The binder covers a surface built mostly from loops on the adenine-specific, site-specific DNA methyltransferase of Methanococcus maripaludis. A hydrophobic patch of phenylalanine, leucine and proline lies among arginines, lysines and asparagines, with nearby helices contributing further side chains.

Target sequence: MHRKAKPFLKWAGGKRRLLTQFEDHYPEGLKNGKIKKYVEPFLGGGAVYLGLQSKYKFKKVVLNDINHELMLSYKTVQNNIDELISILKPIEENFNKMNFESQKMQYYKIRNEYNIEKSNIDKNKSENIIENVARFIFLNKTCFNGLYRLNKKGMFNVPFGRYLRPRIFDEPTLRGVNKALKGVKLLCDDYKGVEKHISIDKETFVYIDPPYRPLPETVSFTSYSKEDFLEKDQVDLSNWFKYLDKKGAYLMLSNSDPTNTNPKDRFFEDHYGGFNIDKVCAGRIINSRVNGRRKITELVIKNYPK

Starting minibinder, 71 residues: DLEEVLRELRKNKRAAASLLDFLKEMAADGDETISQTIPVTDTQDLESAPGFDVNMPVEEMMAEVRKVLAE

Here is the predicted structure of the unmutated complex.
Amino acid sequence: MHRKAKPFLKWAGGKRRLLTQFEDHYPEGLKNGKIKKYVEPFLGGGAVYLGLQSKYKFKKVVLNDINHELMLSYKTVQNNIDELISILKPIEENFNKMNFESQKMQYYKIRNEYNIEKSNIDKNKSENIIENVARFIFLNKTCFNGLYRLNKKGMFNVPFGRYLRPRIFDEPTLRGVNKALKGVKLLCDDYKGVEKHISIDKETFVYIDPPYRPLPETVSFTSYSKEDFLEKDQVDLSNWFKYLDKKGAYLMLSNSDPTNTNPKDRFFEDHYGGFNIDKVCAGRIINSRVNGRRKITELVIKNYPK
Amino acid sequence: DLEEVLRELRKNKRAAASLLDFLKEMAADGDETISQTIPVTDTQDLESAPGFDVNMPVEEMMAEVRKVLAE
């Protein structure tokens, strides 16, 4: 491939920094072609799929996320790339000509338009879905911290990020993703819903990247839906992992490493016992008295040998 | 550490102002706690920029950021 496909959105839980480490963890069946199907039940920013598709061929791909606005953006990039770019270009050109105060006013104007049209889309009354996906991309690039957050009324409420001369989009990136999504099944469902659309079997690789298990305090801010992913949901996911293992699929699951803060926490050993539990470096440095500096780790759980 | 976050925000008042705006939206929604990684730079490239993990009451964080902006 001339160019790797890469994420076009900023999204929480992005795995782009980990892709090099992940290469050593992928199953051998990818390299020898025995794996023909790929499933990602918690798509998010899509870094893992976009990396894999540049190196490996699949006969069938299913990508799912519960976030409706996120999946509308993927579907629009998949099916309407030229129209999407034609809308994004003048948005970026006009925004870049504005001084700071005008950019601030424009941000909140677009945010308001986005929320009005999001309400119409939710009611199945919109004829402006592509335009609203353009607003979604604009907001993603210009809002504070690249966050996607809704209030109790379901309205996007992240303020202007105050960046100098932000890039709104990158056409080569969007066209690369468009190519990578050709023939891909895009779903907006609960994570188990992928089974309605593909037989998960011995020729299937499933990468599972759920909302990370919280430490003793709640993780309320990283939710991109109104429903938190609770301890019971982490247990239910572990049971689904075991179920898929019995179907013969190759499974790779990411989650938080609780030993970063509590060495006695055995949640993953208790629920994923018998599987390979490995650690990867998440790239941040925490100073500790024992070693001076220590990187934050994340778990990679696999049902296949290294 | 909060003191390290505030030290970095003093170096970049645009980032402090953005954070204050966000905390105001959280408060308006009735959120009591901020628990996330906070950027302290005005660069758009947040994926590669290091941030600071914060877990504290929204009102306390707002008060600290207001002090930073008043300096």
């Amino acid at each position: 491939m001339h160019r790797k496909a890469k994420p076009f959105l900023k999204w929480a839980g992005g795995k782009r920094r980990l892709l090099t480490q992940f290469e050593d963890h992928y199953p051998e069946g990818l390299k020898n072609g025995k794996i023909k199907k790929y499933v990602e039940p918690f798509l998010g920013g899509g870094a893992v799929y976009l990396g894999l598709q540049s190196k490996y061929k699949f006969k069938k791909v299913v990508l799912n996320d519960i976030n409706h606005e996120l999946m509308l953006s993927y579907k629009t990039v998949q099916n309407n790339i030229d129209e999407l770019i034609s809308i994004l270009k003048p948005i970026e050109e006009n925004f870049n000509k504005m001084n700071f105060e005008s950019q601030k006013m424009q941000y909140y104007k677009i945010r308001n338009e986005y929320n009005i049209e999001k309400s119409n889309i939710d009611k199945n009354k919109s004829e402006n879905i592509i335009e609203n996906v353009a607003r979604f991309i604009f907001l993603n690039k210009t809002c504070f911290n690249g966050l996607y957050r809704l209030n109790k009324k379901g309205m996007f409420n992240v303020p202007f990020g105050r960046y100098l001369r932000p890039r709104i989009f990158d056409e080569p990136t969007l066209r690369g993703v468009n190519k990578a999504l050709k023939g891909v099944k895009l779903l907006c469902d609960d994570y188990k819903g992928v089974e309605k659309h593909i037989s998960i079997d011995k020729e299937t690789f499933v990468y599972i990247d759920p909302p990370y298990r919280p430490l003793p305090e709640t993780v309320s801010f990283t939710s991109y839906s109104k429903e938190d992913f609770l301890e019971k949901d982490q247990v239910d996911l572990s049971n689904w992992f075991k179920y898929l293992d019995k179907k013969g699929a190759y499974l790779m699951l990411s989650n938080s490493d609780p030993t970063n803060t509590n060495p006695k926490d055995r949640f993953f050993e208790d629920h994923y016992g018998g599987f390979n539990i490995d650690k990867v470096c998440a790239g941040r440095i925490i100073n500790s008295r024992v070693n001076g500096r220590r990187k934050i780790t994340e778990l990679v759980i696999k049902n296949y040998p290294k | 550490d909060l003191e390290e976050v505030l030290r970095e925000l003093r170096k970049n008042k645009r980032a402090a102002a953005s954070l204050l705006d966000f905390l105001k939206e959280m408060a308006a929604d009735g959120d009591e706690t901020i628990s996330q990684t906070i950027p302290v730079t005005d660069t758009q490239d947040l994926e590669s920029a290091p941030g600071f993990d914060v877990n504290m009451p929204v009102e306390e964080m707002m008060a600290e950021v207001r002090k930073v902006l008043a300096e």

The binder meets this surface mainly through its second helix, its first strand and the adjoining loops. Each trial mutates the reference, meaning the best design so far, and is compared with it. All structures and outcomes reflect a computational model's reading of the interface, and none was measured experimentally.

## Trial 1: Positions 22 and 43

In Phe22Val + Thr43Val, the outgoing helix 2 phenylalanine rests against target Phe144, Leu147, Arg149 and Pro159, while the loop threonine grazes target Tyr163. The pair is predicted to be very harmful. The binder can no longer be placed reliably, perhaps because valine is too short for the patch and poorly suited to a helix.

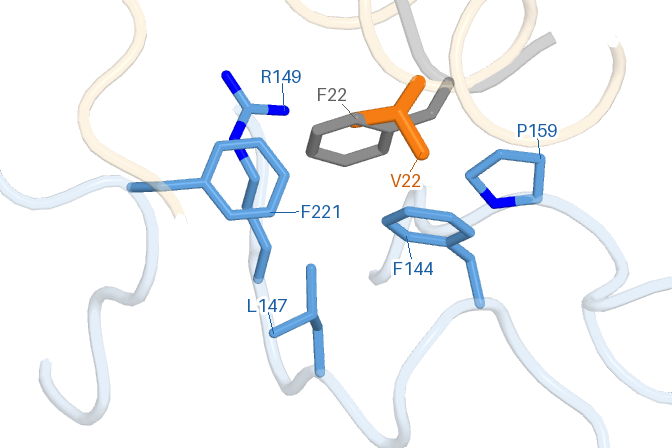
Phe22Val near target Phe144, Leu147, Arg149 and Pro159, with the old side chain gray, the new one orange and target residues blue. In every panel, a dashed line is a polar contact in that particular model; the text goes by what most predictions agree on, which may be fewer bonds.

## Trial 2: Positions 19 and 29

Leu19Val + Asp29Glu alters helix 2. The leucine touches target Phe144, and the aspartate forms a salt bridge with target Arg149, hydrogen-bonds to Asn157 and contacts Asn151. The mutations are predicted to be harmless but offer no advantage, so the reference stays. Val19 still reaches Phe144, whereas Glu29 keeps only Asn151. New contacts from binder Ser35 to target Thr218 and Val219 may offset the lost polar bonds.

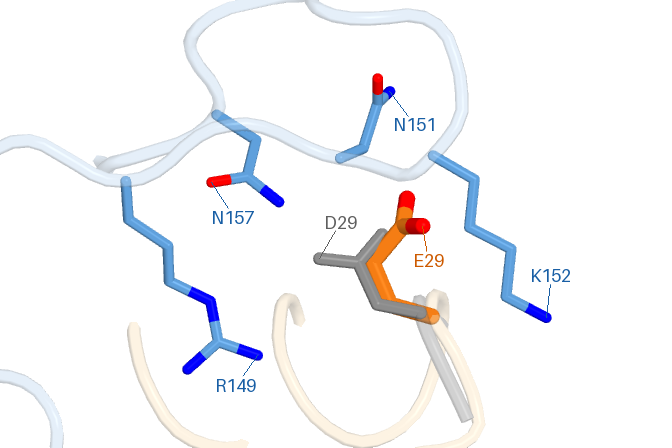
Asp29Glu beside target Arg149, Asn151, Lys152 and Asn157.

## Trial 3: Positions 14 and 25

Arg14Asp + Glu25Arg reverses two charges on helix 2. Binder Arg14 lies against target Phe100 and Leu164 and bonds to the Arg162 backbone, while binder Glu25 pairs with target Arg111 and touches Pro159. A large predicted loss follows, with no dependable binding arrangement. Repulsion between Arg25 and target Arg111 is plausible, although removing Arg14 could matter as much.

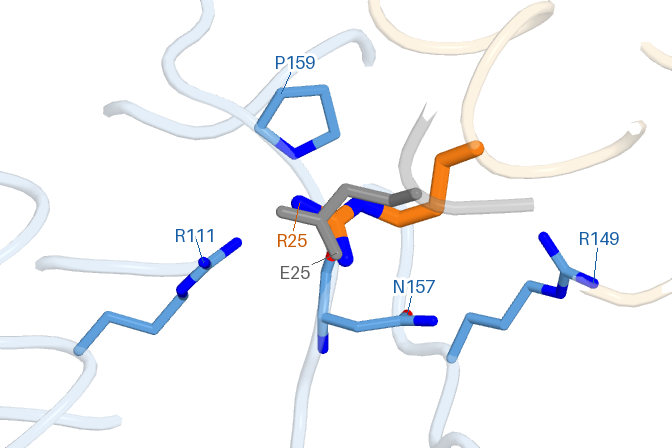
Glu25Arg with target Arg111, Arg149, Asn157 and Pro159.

## Trial 4: Positions 25 and 55

Glu25Asp + Asn55Tyr shortens the partner of target Arg111 and replaces a strand 2 asparagine that brushes target Glu217. By the model, this design is much less likely to bind. Tyr55 settles against target Glu217 and Thr218, but Asp25 loses the salt bridge, suggesting that this site needs reach as well as negative charge.

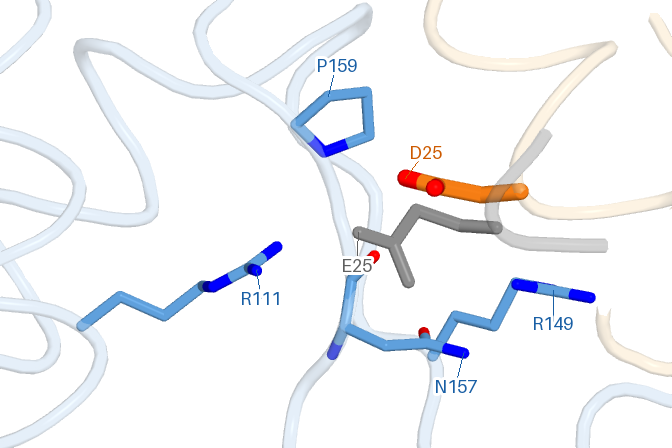
Glu25Asp with target Arg111, Arg149, Asn157 and Pro159.

## Trial 5: Positions 5 and 17

Val5Phe + Ala17Glu changes a helix 1 valine with no lasting target contact and a helix 2 alanine that touches target Arg162. The pair is predicted to be helpful and enters the reference. Glu17 adds a salt bridge to Arg162, and binder Asp42 gains a backbone hydrogen bond with target Leu164. Since Phe5 also lacks a steady contact, the charge pairing is the likelier cause, though it is not tested alone.

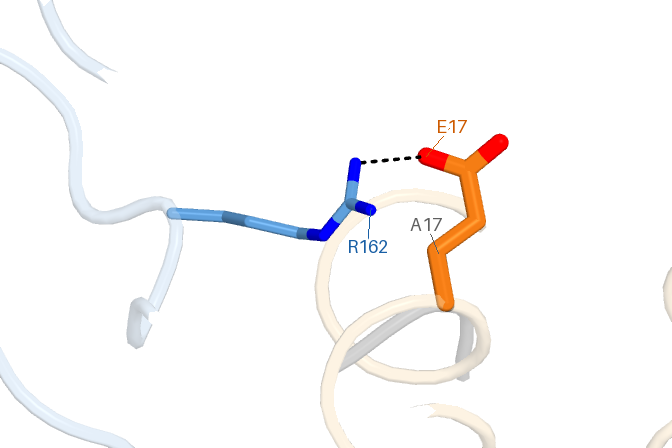
Ala17Glu next to target Arg162.

## Trial 6: Positions 44 and 52

Gln44His + Phe52Met replaces a loop glutamine that hydrogen-bonds with target Lys10, Lys141 and Arg167 and lies against Tyr163 and Pro166. Binder Phe52, in strand 2, has no persistent target partner. The mutations are predicted to diminish binding sharply. His44 retains only Tyr163, the binder shifts, and its Asp42 releases target Leu164. A rigid ring probably cannot reproduce glutamine's bonds to the target backbone.

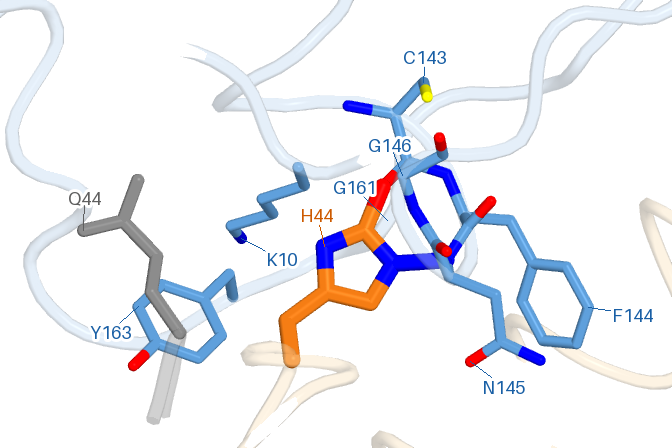
Gln44His among target residues including Lys10, Phe144, Asn145 and Tyr163.

## Trial 7: Positions 22 and 31

Phe22Leu + Asp31Glu removes the ring from the hydrophobic patch and lengthens a loop residue paired with target Arg149. Predicted binding is essentially unchanged, and the pair is not kept. Leu22 holds target Phe144 and Pro159, and Glu31 preserves the salt bridge. As the binder shifts, its Ser18 gains hydrogen bonds, but its Asp29 loses target Arg149 and Asn157, and its Thr37 loses target Asn145. These changes may cancel.

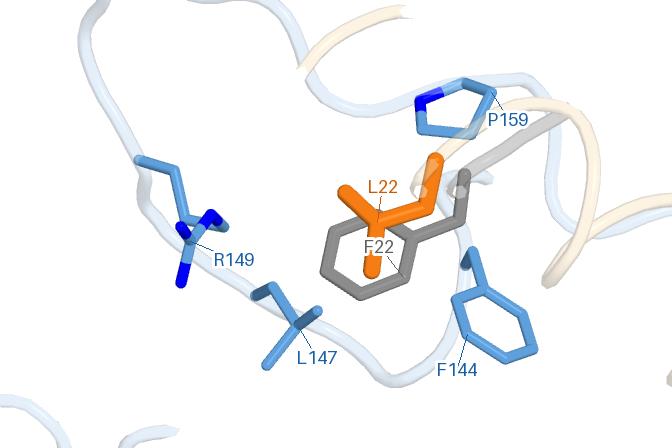
Phe22Leu against target Phe144, Leu147, Arg149 and Pro159.

## Trial 8: Positions 43 and 52

Thr43Ala + Phe52Leu involves a threonine that only skims target Tyr163 and a phenylalanine without steady target contact. The predicted loss is large. Neither replacement changes its own contacts, yet binder Arg14, Thr37 and Asp42 all lose interactions. An indirect effect on the binder's fold is possible.

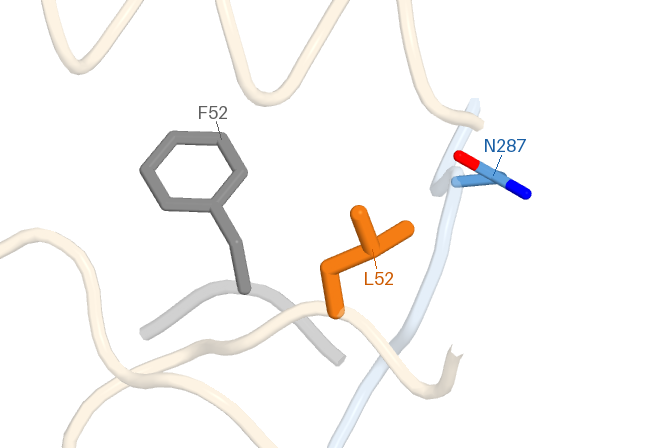
Phe52Leu shown with target Asn287.

## Trial 9: Positions 36 and 39

Gln36Glu + Pro39Arg changes a strand 1 glutamine lightly touching target Asn145 and Leu147, and a loop proline resting on Asn145. The mutations are predicted to boost binding greatly, and both are carried forward. The Arg39 backbone now hydrogen-bonds to Asn145, possibly because it has the amide hydrogen that proline lacks, while Glu36 merely grazes Leu147. Binder Ile38 gains contact with target Phe144, binder Asp29 exchanges target Arg149 for Lys152, and binder Thr37 loses its bond to Asn145.

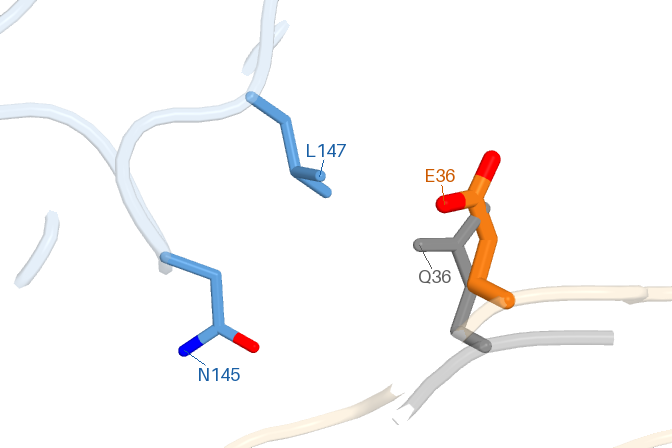
Gln36Glu near target Asn145 and Leu147.

## Trial 10: Positions 4 and 25

Glu4Asp + Glu25Tyr replaces a helix 1 glutamate hydrogen-bonded to target Asn287 and the glutamate that pairs with target Arg111 and touches Asn157. The model makes this design less likely to bind. Asp4 touches Asn287 without the bond. Tyr25 contacts target Pro159 and hydrogen-bonds to Arg111, but a neutral hydroxyl is probably a poor substitute for a carboxylate.

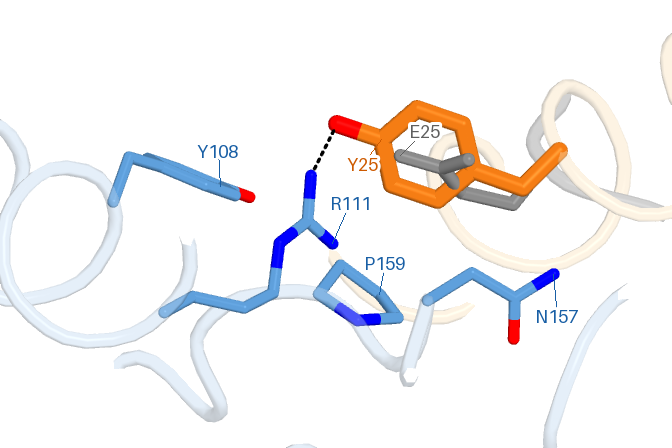
Glu25Tyr with target Tyr108, Arg111, Asn157 and Pro159.

## Trial 11: Positions 22 and 31

Phe22Leu + Asp31Glu returns on the current reference, where the phenylalanine still covers the patch and the aspartate still pairs with target Arg149. The result is a predicted gain, and this design becomes the reference. Leu22 again touches target Phe144 and Pro159, while Glu31 keeps its bridge and now reaches target Tyr224. That contact may help. The pair may also cost less than in trial 7, because some bonds it broke there are already absent.

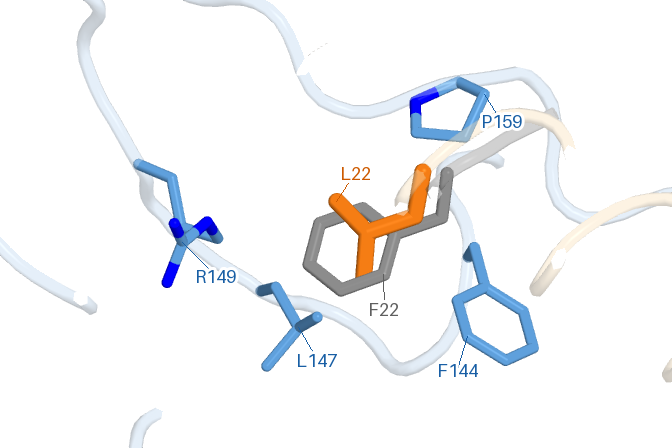
Phe22Leu beside target Phe144, Leu147, Arg149 and Pro159.

## Trial 12: Positions 18 and 36

Ser18Glu + Glu36Ile replaces a helix 2 serine that touches target Phe144 and hydrogen-bonds to Arg162 and the backbone of Phe160 and Gly161. Binder Glu36 by now pairs with target Arg149. The combination is predicted to be strongly harmful. Glu18 forms a salt bridge with Arg162, but binder Arg14 and Asp21 lose their bonds to that residue, suggesting that the larger side chain displaces its neighbours. Ile36 also forfeits the Arg149 bridge.

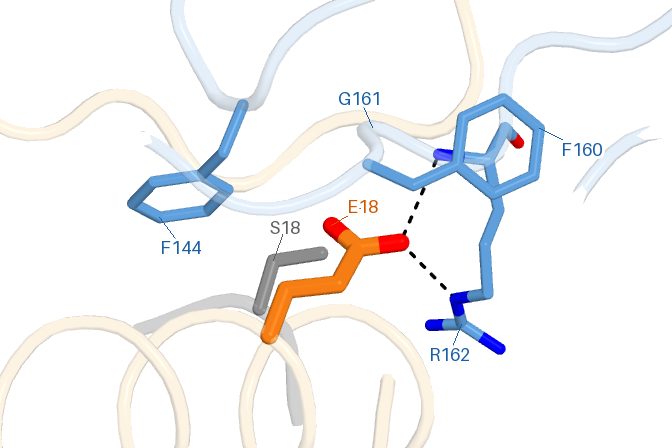
Ser18Glu with target Phe144, Phe160, Gly161 and Arg162.

## Trial 13: Positions 32 and 35

Glu32Gln + Ser35Gly alters a loop glutamate that brushes target Phe221 and a strand 1 serine with no regular target partner. Binding is predicted to diminish. Gln32 has no steady contact, and Gly35 just reaches target Thr222. These marginal contacts explain little, though glycine may loosen the strand, and less negative charge may suit this basic surface poorly.

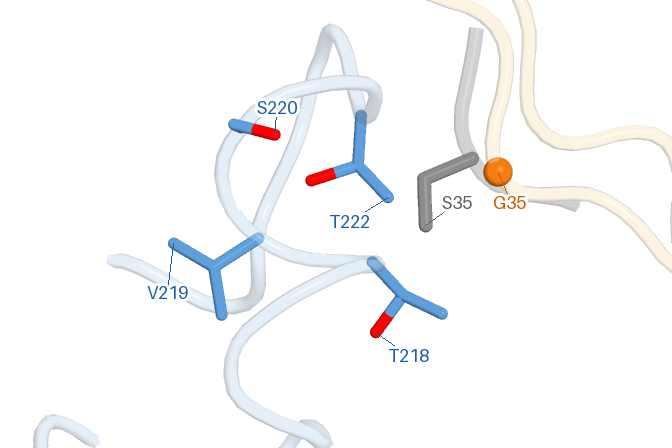
Ser35Gly near target Thr218, Val219, Ser220 and Thr222.

## Trial 14: Positions 22 and 49

Leu22Lys + Ala49Val changes the leucine on target Phe144 and Pro159, along with a loop alanine lacking stable target contact. The outcome is a severe predicted loss, and the model finds no convincing placement. Burying a positive charge on a hydrophobic patch near target Arg149 is the likely difficulty.

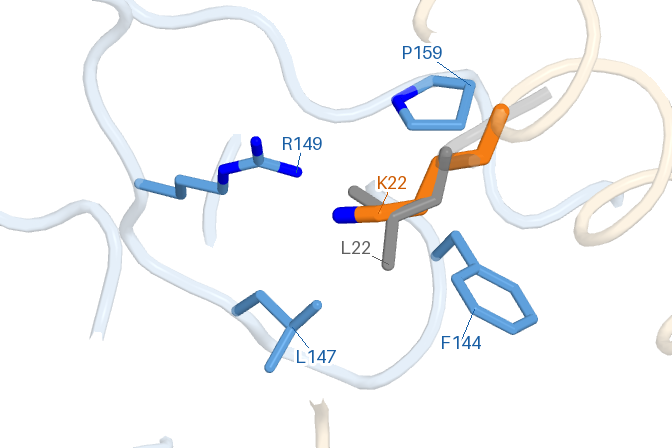
Leu22Lys against target Phe144, Leu147, Arg149 and Pro159.

## Trial 15: Positions 31 and 41

Glu31Tyr + Thr41Tyr replaces the glutamate engaging target Arg149 and Tyr224, and a loop threonine skimming target Tyr163. This variant is far less likely to bind, by the model. Tyr31 keeps Tyr224 and bonds to the target Ser225 backbone, and Tyr41 leans on Tyr163. However, the salt bridge disappears and the binder shifts, so lost charge and added bulk may both contribute.

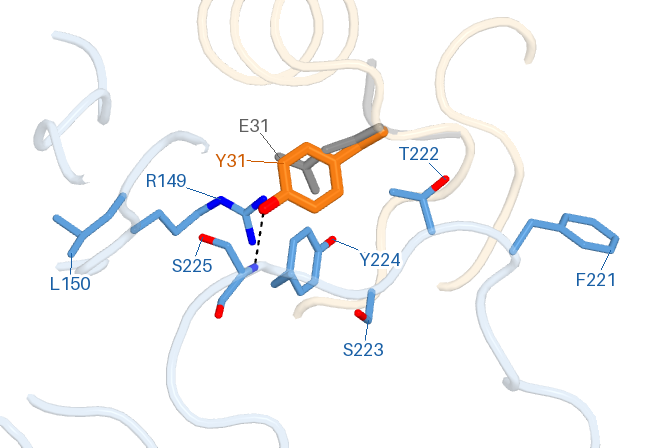
Glu31Tyr among target residues including Arg149, Tyr224 and Ser225.

## What the predictions favor

The best design is that of trial 11, a large predicted gain over the start. It carries Val5Phe + Ala17Glu + Phe22Leu + Asp31Glu + Gln36Glu + Pro39Arg.

Final sequence: DLEEFLRELRKNKRAAESLLDLLKEMAADGEETISETIRVTDTQDLESAPGFDVNMPVEEMMAEVRKVLAE

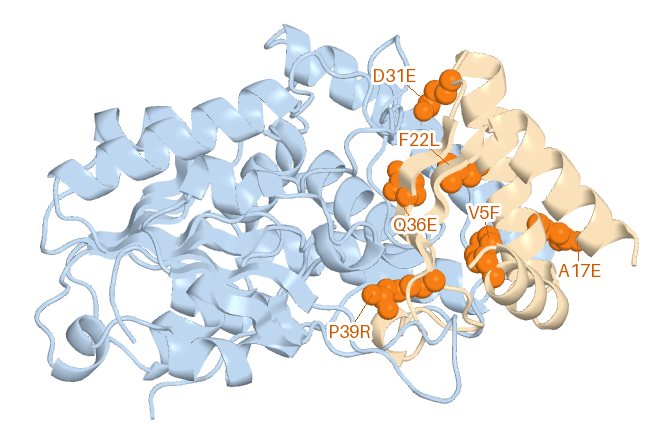
The final complex, with the target pale blue, the binder pale orange and side chains that differ from the start as orange spheres.

Because the mutations come in pairs, preferences at single positions remain inferences. The predictions favor a hydrophobic centre, with binder Leu19, Ile38 and either leucine or phenylalanine at 22 covering target Phe144. Around it, they favor acidic binder residues facing the target's arginines: Glu17 and Asp21 for Arg162, Glu25 for Arg111, and Glu31 and Glu36 for Arg149. Hydrogen bonds involving the backbone complete the interface, through binder Arg14, a small Ser18, Gln44 and the main chain at 39 and 42.

The predictions disfavor designs with valine or lysine at 22, a shorter, neutral or positive residue at 25, a larger side chain at 18, tyrosine at 31 or histidine at 44. They also favor retaining binder Phe52, since both designs that replace it fare much worse despite its lack of steady target contact.